The chemical problem at this site was to cover small hydrophobic patches, spread over strands and loops, while also accommodating the histidines, charged side chains and exposed backbone that lay among them. The target was a gamma-glutamylcyclotransferase family protein from Brachionus, or possibly one domain of it, and the binder was a 76-residue helical minibinder.

Target sequence: MPSESNKKPLIKAFFYGTLKRNEPNHNQLKDLKVTFLSEAITVDKYPLIIASDYNIPFLLNKKGYGKHVHGELYLIDDEAKKFLDEFEGVHENLYSDMFIEVVDKKNNQVQRVCAYLLNNFKQDLLDENAVLFENYSSVNPFHKTYEKHKDTPENSACVYNAVKEI

Starting binder sequence: MEEEKKIEQELKEMMREFRERRRSENAGKFAEKLIERLKKLYRKAGNNKELKKELLKLYNRVMDFYSEYFLKKAKQ

All structures and outcomes described here were computed, and none was verified by measurement. At the start, binder helix 3 supplied most of the interface, while helix 2 met the target loop around P141 and F142. In each round, a script mutated the best design so far, called the parent sequence.

## Round 1: F70Y/L71I

Two neighbours on helix 3 changed together. Binder F70 had rested against target I41 and K105, and binder L71 against target V43 and H68. The F70Y/L71I variant was predicted to engage the target more strongly than the starting design did, and it became the parent sequence.

Y70 kept both partners of the old ring, while I71 retained only target H68. These contacts did not explain the gain, and neither mutation could be credited separately.

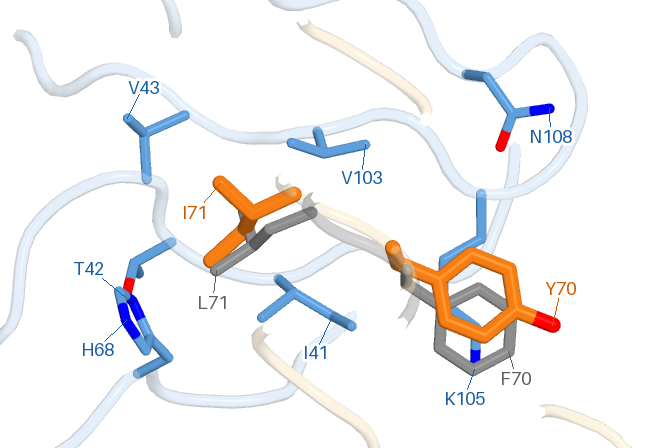
F70Y/L71I near target I41, V43, H68 and K105, with old side chains in gray, new ones in orange and target residues in blue. In every panel, a dashed line is a polar contact in that particular model; the text follows the consensus of the predictions, so the two can differ.

## Round 2: I71M

Binder I71, which lay against target H68, was replaced by the longer, unbranched methionine. The computed verdict on I71M was roughly affinity-neutral, so the parent sequence stayed as it was.

M71 reached target I41 and V103 as well as H68. The cost of ordering a flexible side chain may have cancelled the benefit of this wider packing.

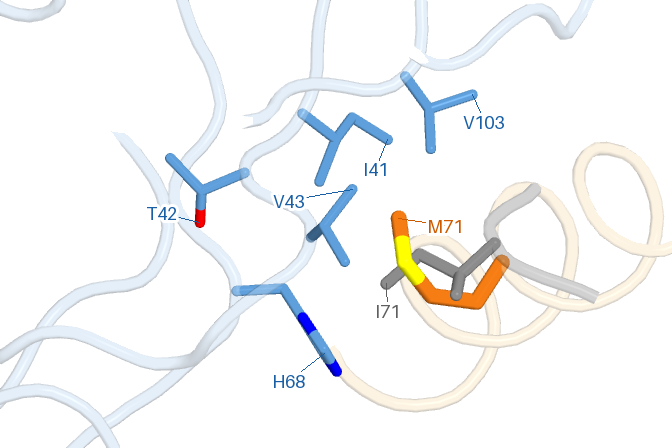
I71M beside target I41, H68 and V103.

## Round 3: R43I/S67I

On helix 2, binder R43 had hydrogen-bonded to the backbone of target V139 and leaned on P141. On helix 3, binder S67 had touched target H68 and hydrogen-bonded to H70. R43I/S67I probably left the binder holding the target far less tightly, according to the model, and was discarded.

The variant could not be placed reliably on the target. Isoleucine has no side-chain hydrogen-bonding group, so losing either polar contact could have mattered, but this round could not separate the two.

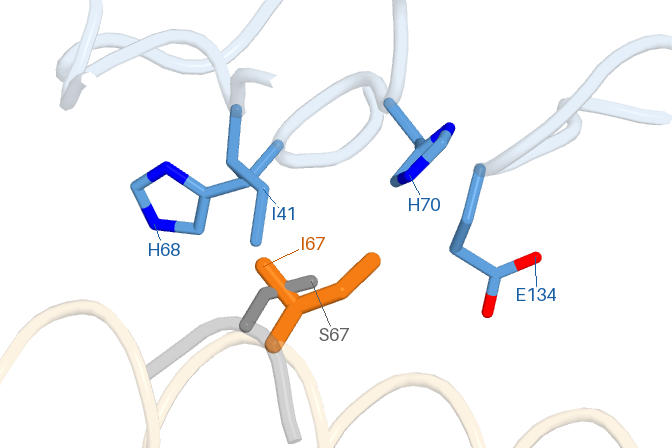
S67I among target I41, H68, H70 and E134.

## Round 4: Y66E/A74N

Both mutations fell on helix 3, where Y66 had packed against target H70 and hydrogen-bonded to K105, and A74 had touched target V103. Following Y66E/A74N, the binder was expected to bind more weakly, and neither mutation was kept.

E66 formed a salt bridge with target K105 but gave up the contact with H70. N74 stayed on target V103 and added a hydrogen bond to the backbone of N108. Polar contacts must compete with water, and these may not have repaid the lost aromatic packing, although the asparagine could also have been responsible.

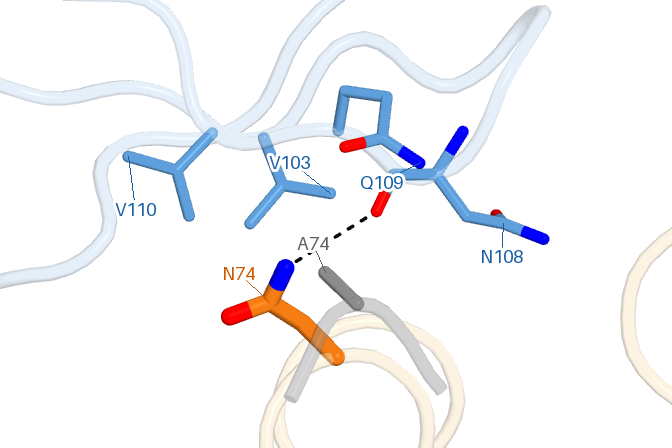
A74N near target V103, N108 and V110.

## Round 5: I71F

Next came I71F, which put an aromatic ring where the binder's isoleucine had met target H68. It worsened predicted binding greatly and was dropped.

No dependable bound structure emerged. Since leucine, isoleucine and methionine had all been accommodated here, the likeliest inference was that the broad, rigid ring did not fit.

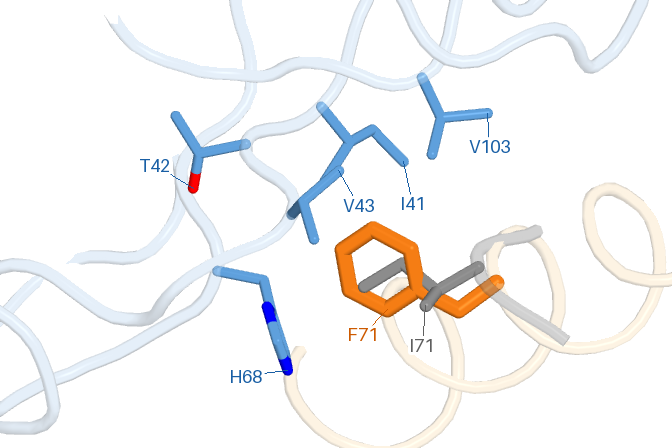
I71F beside target I41, V43, H68 and V103.

## Round 6: N60R/Y70D

On helix 3, N60 had only grazed target K67 and E134, whereas Y70 had lain across target I41 and K105. The N60R/Y70D variant was modelled as engaging the target far less strongly than the parent sequence did, and was set aside.

Its position was too uncertain for contacts to be read. Aspartate may have put a poorly solvated charge against target I41, or arginine may have been crowded or repelled near target K67. The blame could not be divided.

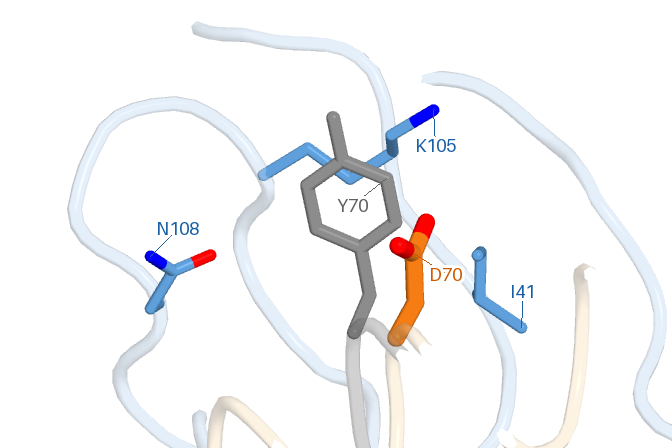
Y70D near target I41, K105 and N108.

## Round 7: Y42T

Binder Y42, on helix 2, had packed against target P141 and F142 and was exchanged for the smaller threonine. The prediction for Y42T was about affinity-neutral, and the parent sequence kept its tyrosine.

T42 touched the same loop residues. This suggested that a modest nonpolar surface was enough here and that the ring was dispensable.

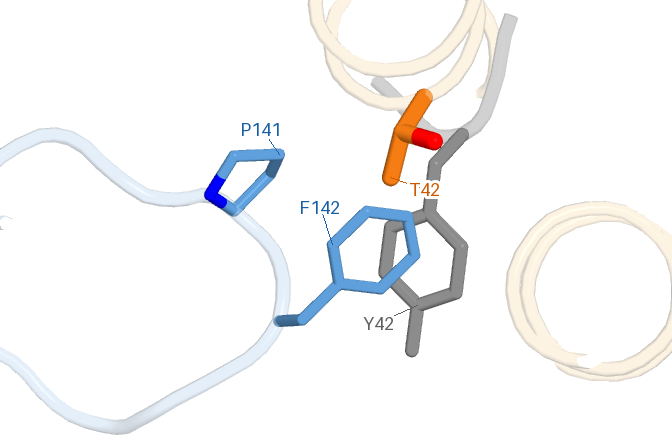
Y42T next to target P141 and F142.

## Round 8: Y70K

Lysine replaced binder Y70, whose ring had covered target I41 and K105. In the model, Y70K probably left the binder attached about as tightly, and it was not adopted.

K70 kept both packing partners and hydrogen-bonded to target N108. Nearby, binder Y66 lost its hydrogen bond to target K105 but reached I41, and binder I71 picked up target V43. The methylene groups of lysine plausibly stood in for the ring, something the short aspartate of round 6 could hardly have done.

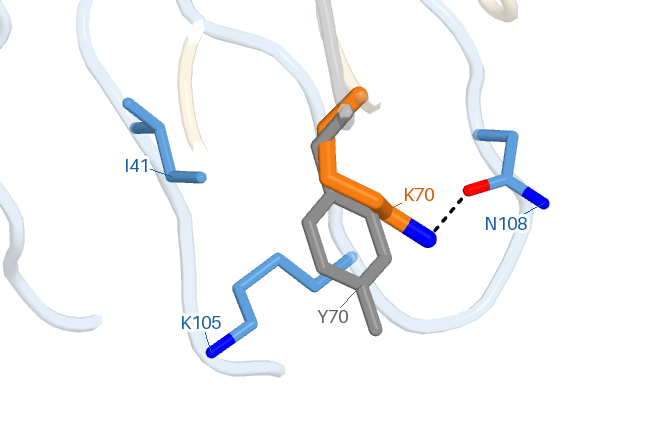
Y70K near target I41, K105 and N108.

## Round 9: A74K

Near the end of helix 3, the methyl group of A74 had sat against target V103. Following A74K, the binder was predicted to bind about as strongly as before, so alanine remained.

K74 contacted target V103 and V110. Binder K75 gained packing and a backbone-to-backbone hydrogen bond with target N108, and binder S67 gained a hydrogen bond to target E134. The extra contacts brought no clear benefit, perhaps because those at the helix end were exposed and mobile.

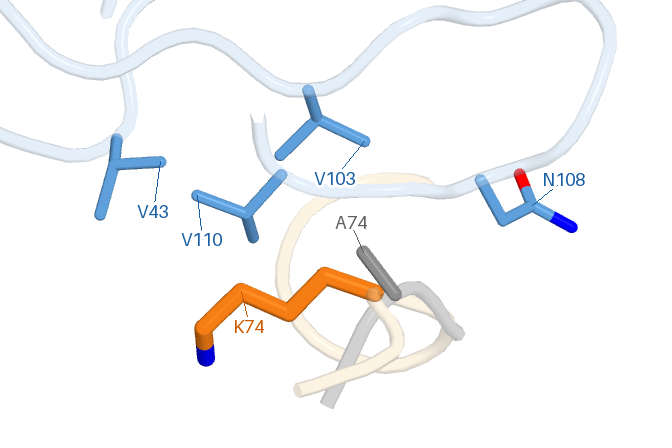
A74K beside target V103, N108 and V110.

## Round 10: L56F

L56F enlarged a helix 3 side chain that had packed against target F142. This mutation improved computed binding and joined F70Y/L71I in the parent sequence.

F56 kept the contact with target F142 and extended to V131, while binder S67 gained a hydrogen bond to target E134. The ring likely filled the hydrophobic space between the two target loop segments better than leucine had.

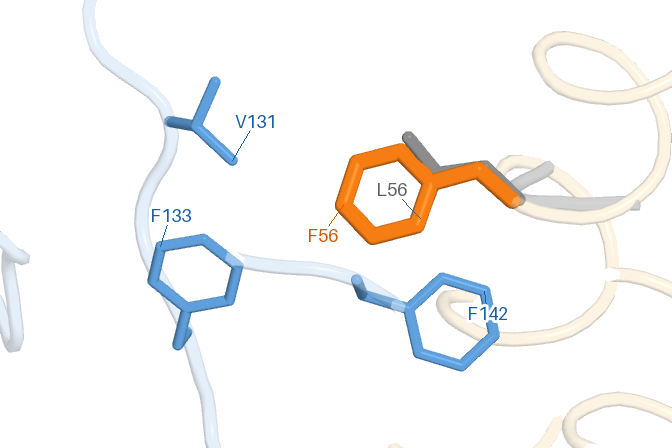
L56F among target V131, F133 and F142.

## Round 11: S67K

Binder S67, which now touched target H68 and hydrogen-bonded to H70 and E134, was changed to lysine. The S67K variant was predicted to engage the target far less strongly than the parent sequence did, and was rejected.

The model found no trustworthy arrangement for the complex. Lysine might in principle have paired with target E134, but it was probably too long for the space that serine occupied.

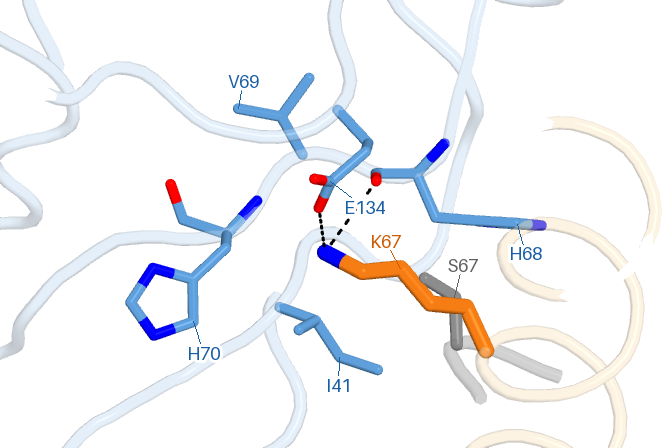
Binder mutation S67K among target H68, H70 and E134.

## Round 12: S67I

S67I was tried alone, removing the binder hydroxyl that had bonded to target H70 and E134. The modelled effect was strongly affinity-reducing, and serine was retained.

The bound geometry was again unresolved. A bulky nonpolar group would plausibly crowd these polar target residues and leave them without a partner. S67I could therefore have accounted for the loss in round 3, leaving the effect of R43I unknown.

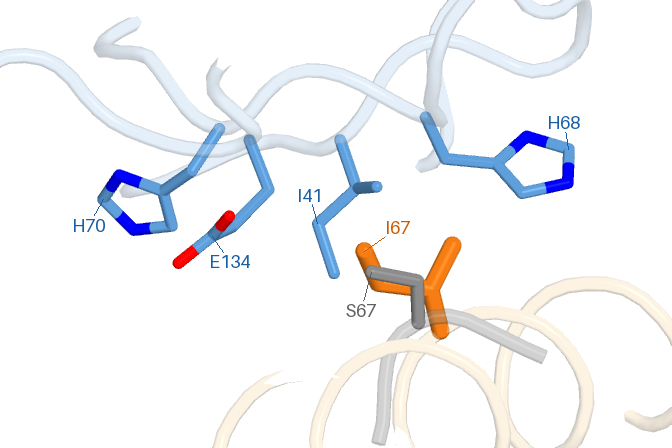
S67I beside target H68, H70 and E134.

## Round 13: D64R/S67Y

On helix 3, D64 had formed a salt bridge with target K67 and a backbone hydrogen bond to target E134, whose like charge lay close by. Binder S67 had contacted target H68, H70 and E134. D64R/S67Y was expected to leave the binder bound far less tightly, and went no further.

No reliable contacts could be assigned. Given the other replacements of serine, the size of tyrosine was a plausible cause, though the charge reversal at binder position 64 may have contributed.

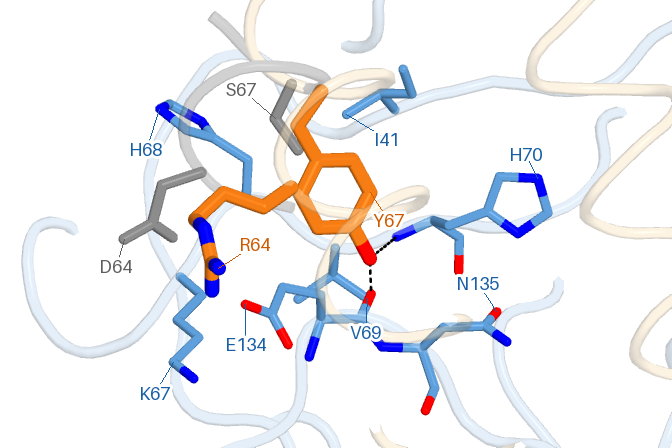
D64R/S67Y near target K67, H68, H70 and E134.

## Round 14: S67T

Threonine added one methyl group to binder S67, beside target H68, while keeping a hydroxyl like the one that had bonded to target H70 and E134. Following S67T, predicted binding was much weaker, and the parent sequence was unchanged.

Even this conservative variant had no well-defined placement. A hydroxyl alone was apparently insufficient, which pointed to a tight steric limit, possibly compounded by threonine's poor fit to helices.

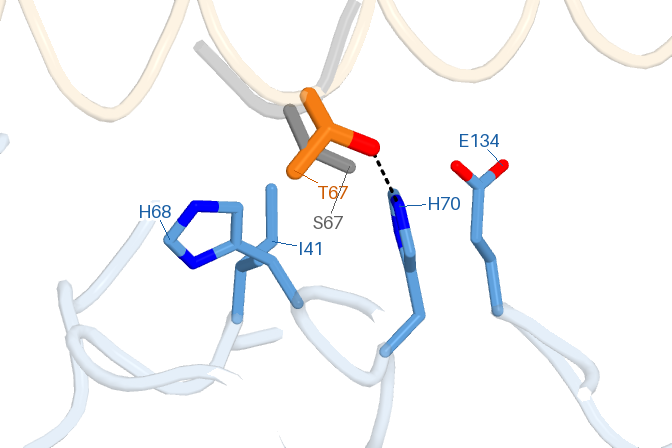
S67T among target I41, H68, H70 and E134.

## Round 15: N60Q

N60Q added a methylene to the binder amide that had made only glancing contact with target K67 and E134. It improved predicted binding greatly and was carried forward.

Q60 hydrogen-bonded to the backbone of target L132, and both packed against and hydrogen-bonded to E134. Binder Y66 gained packing against target K105. Binder D64 lost its salt bridge to target K67 and its backbone hydrogen bond to E134, but also escaped that glutamate's like charge. The extra length probably let the amide reach partners that asparagine could not, and reduced repulsion may have helped.

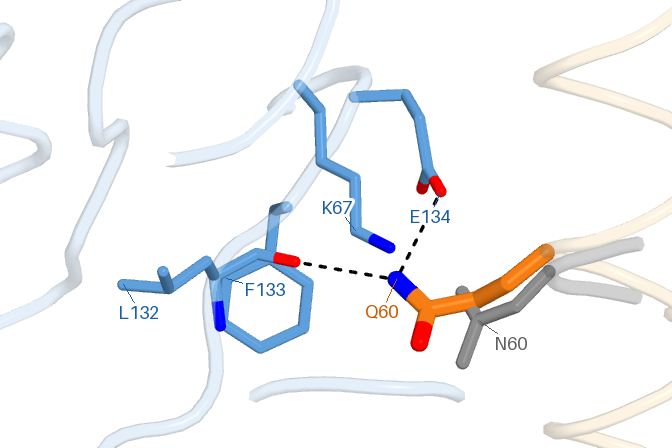
N60Q near target K67, L132, F133 and E134.

## The resulting design and the target's preferences

The best design carried L56F/N60Q/F70Y/L71I. It was predicted to bind far better than the starting design, and its interface was modelled with confidence.

Final binder sequence: MEEEKKIEQELKEMMREFRERRRSENAGKFAEKLIERLKKLYRKAGNNKELKKELFKLYQRVMDFYSEYYIKKAKQ

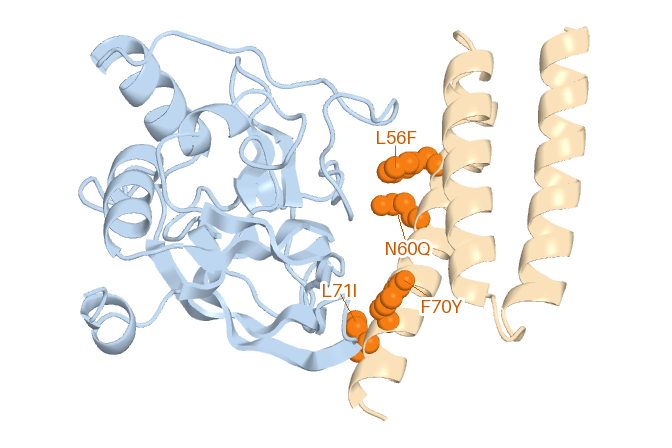
The final complex, with the target in pale blue, the binder in pale orange and the side chains that differ from the start as orange spheres.

The predictions most clearly favored three features on binder helix 3: phenylalanine at 56 against target V131, F133 and F142; glutamine at 60 reaching target E134 and the L132 backbone; and serine at 67 beside target H68 and H70.

Further along, they favored a binder side chain with substantial nonpolar surface at 70, over target I41 and K105, where tyrosine and lysine served about equally. Binder position 71 suited isoleucine or methionine against target H68 and V103. Tyrosine at 66, on target H70 and K105, appeared worth keeping, though it was never changed alone. Binder positions 42 and 74 were more permissive, accepting threonine and lysine respectively.

Binder K39, R43 and Y59 also met the target loop from V139 to F142, while binder M63 lay on target H70 and E134, and binder E68 hydrogen-bonded to target H68. Their individual importance went untested.

The predictions argued against enlarging binder S67, even to threonine, and against phenylalanine at 71. They also disfavored N60R/Y70D and Y66E/A74N as pairs. Added contacts alone were a poor guide, since I71M and A74K both gained some without improving predicted binding.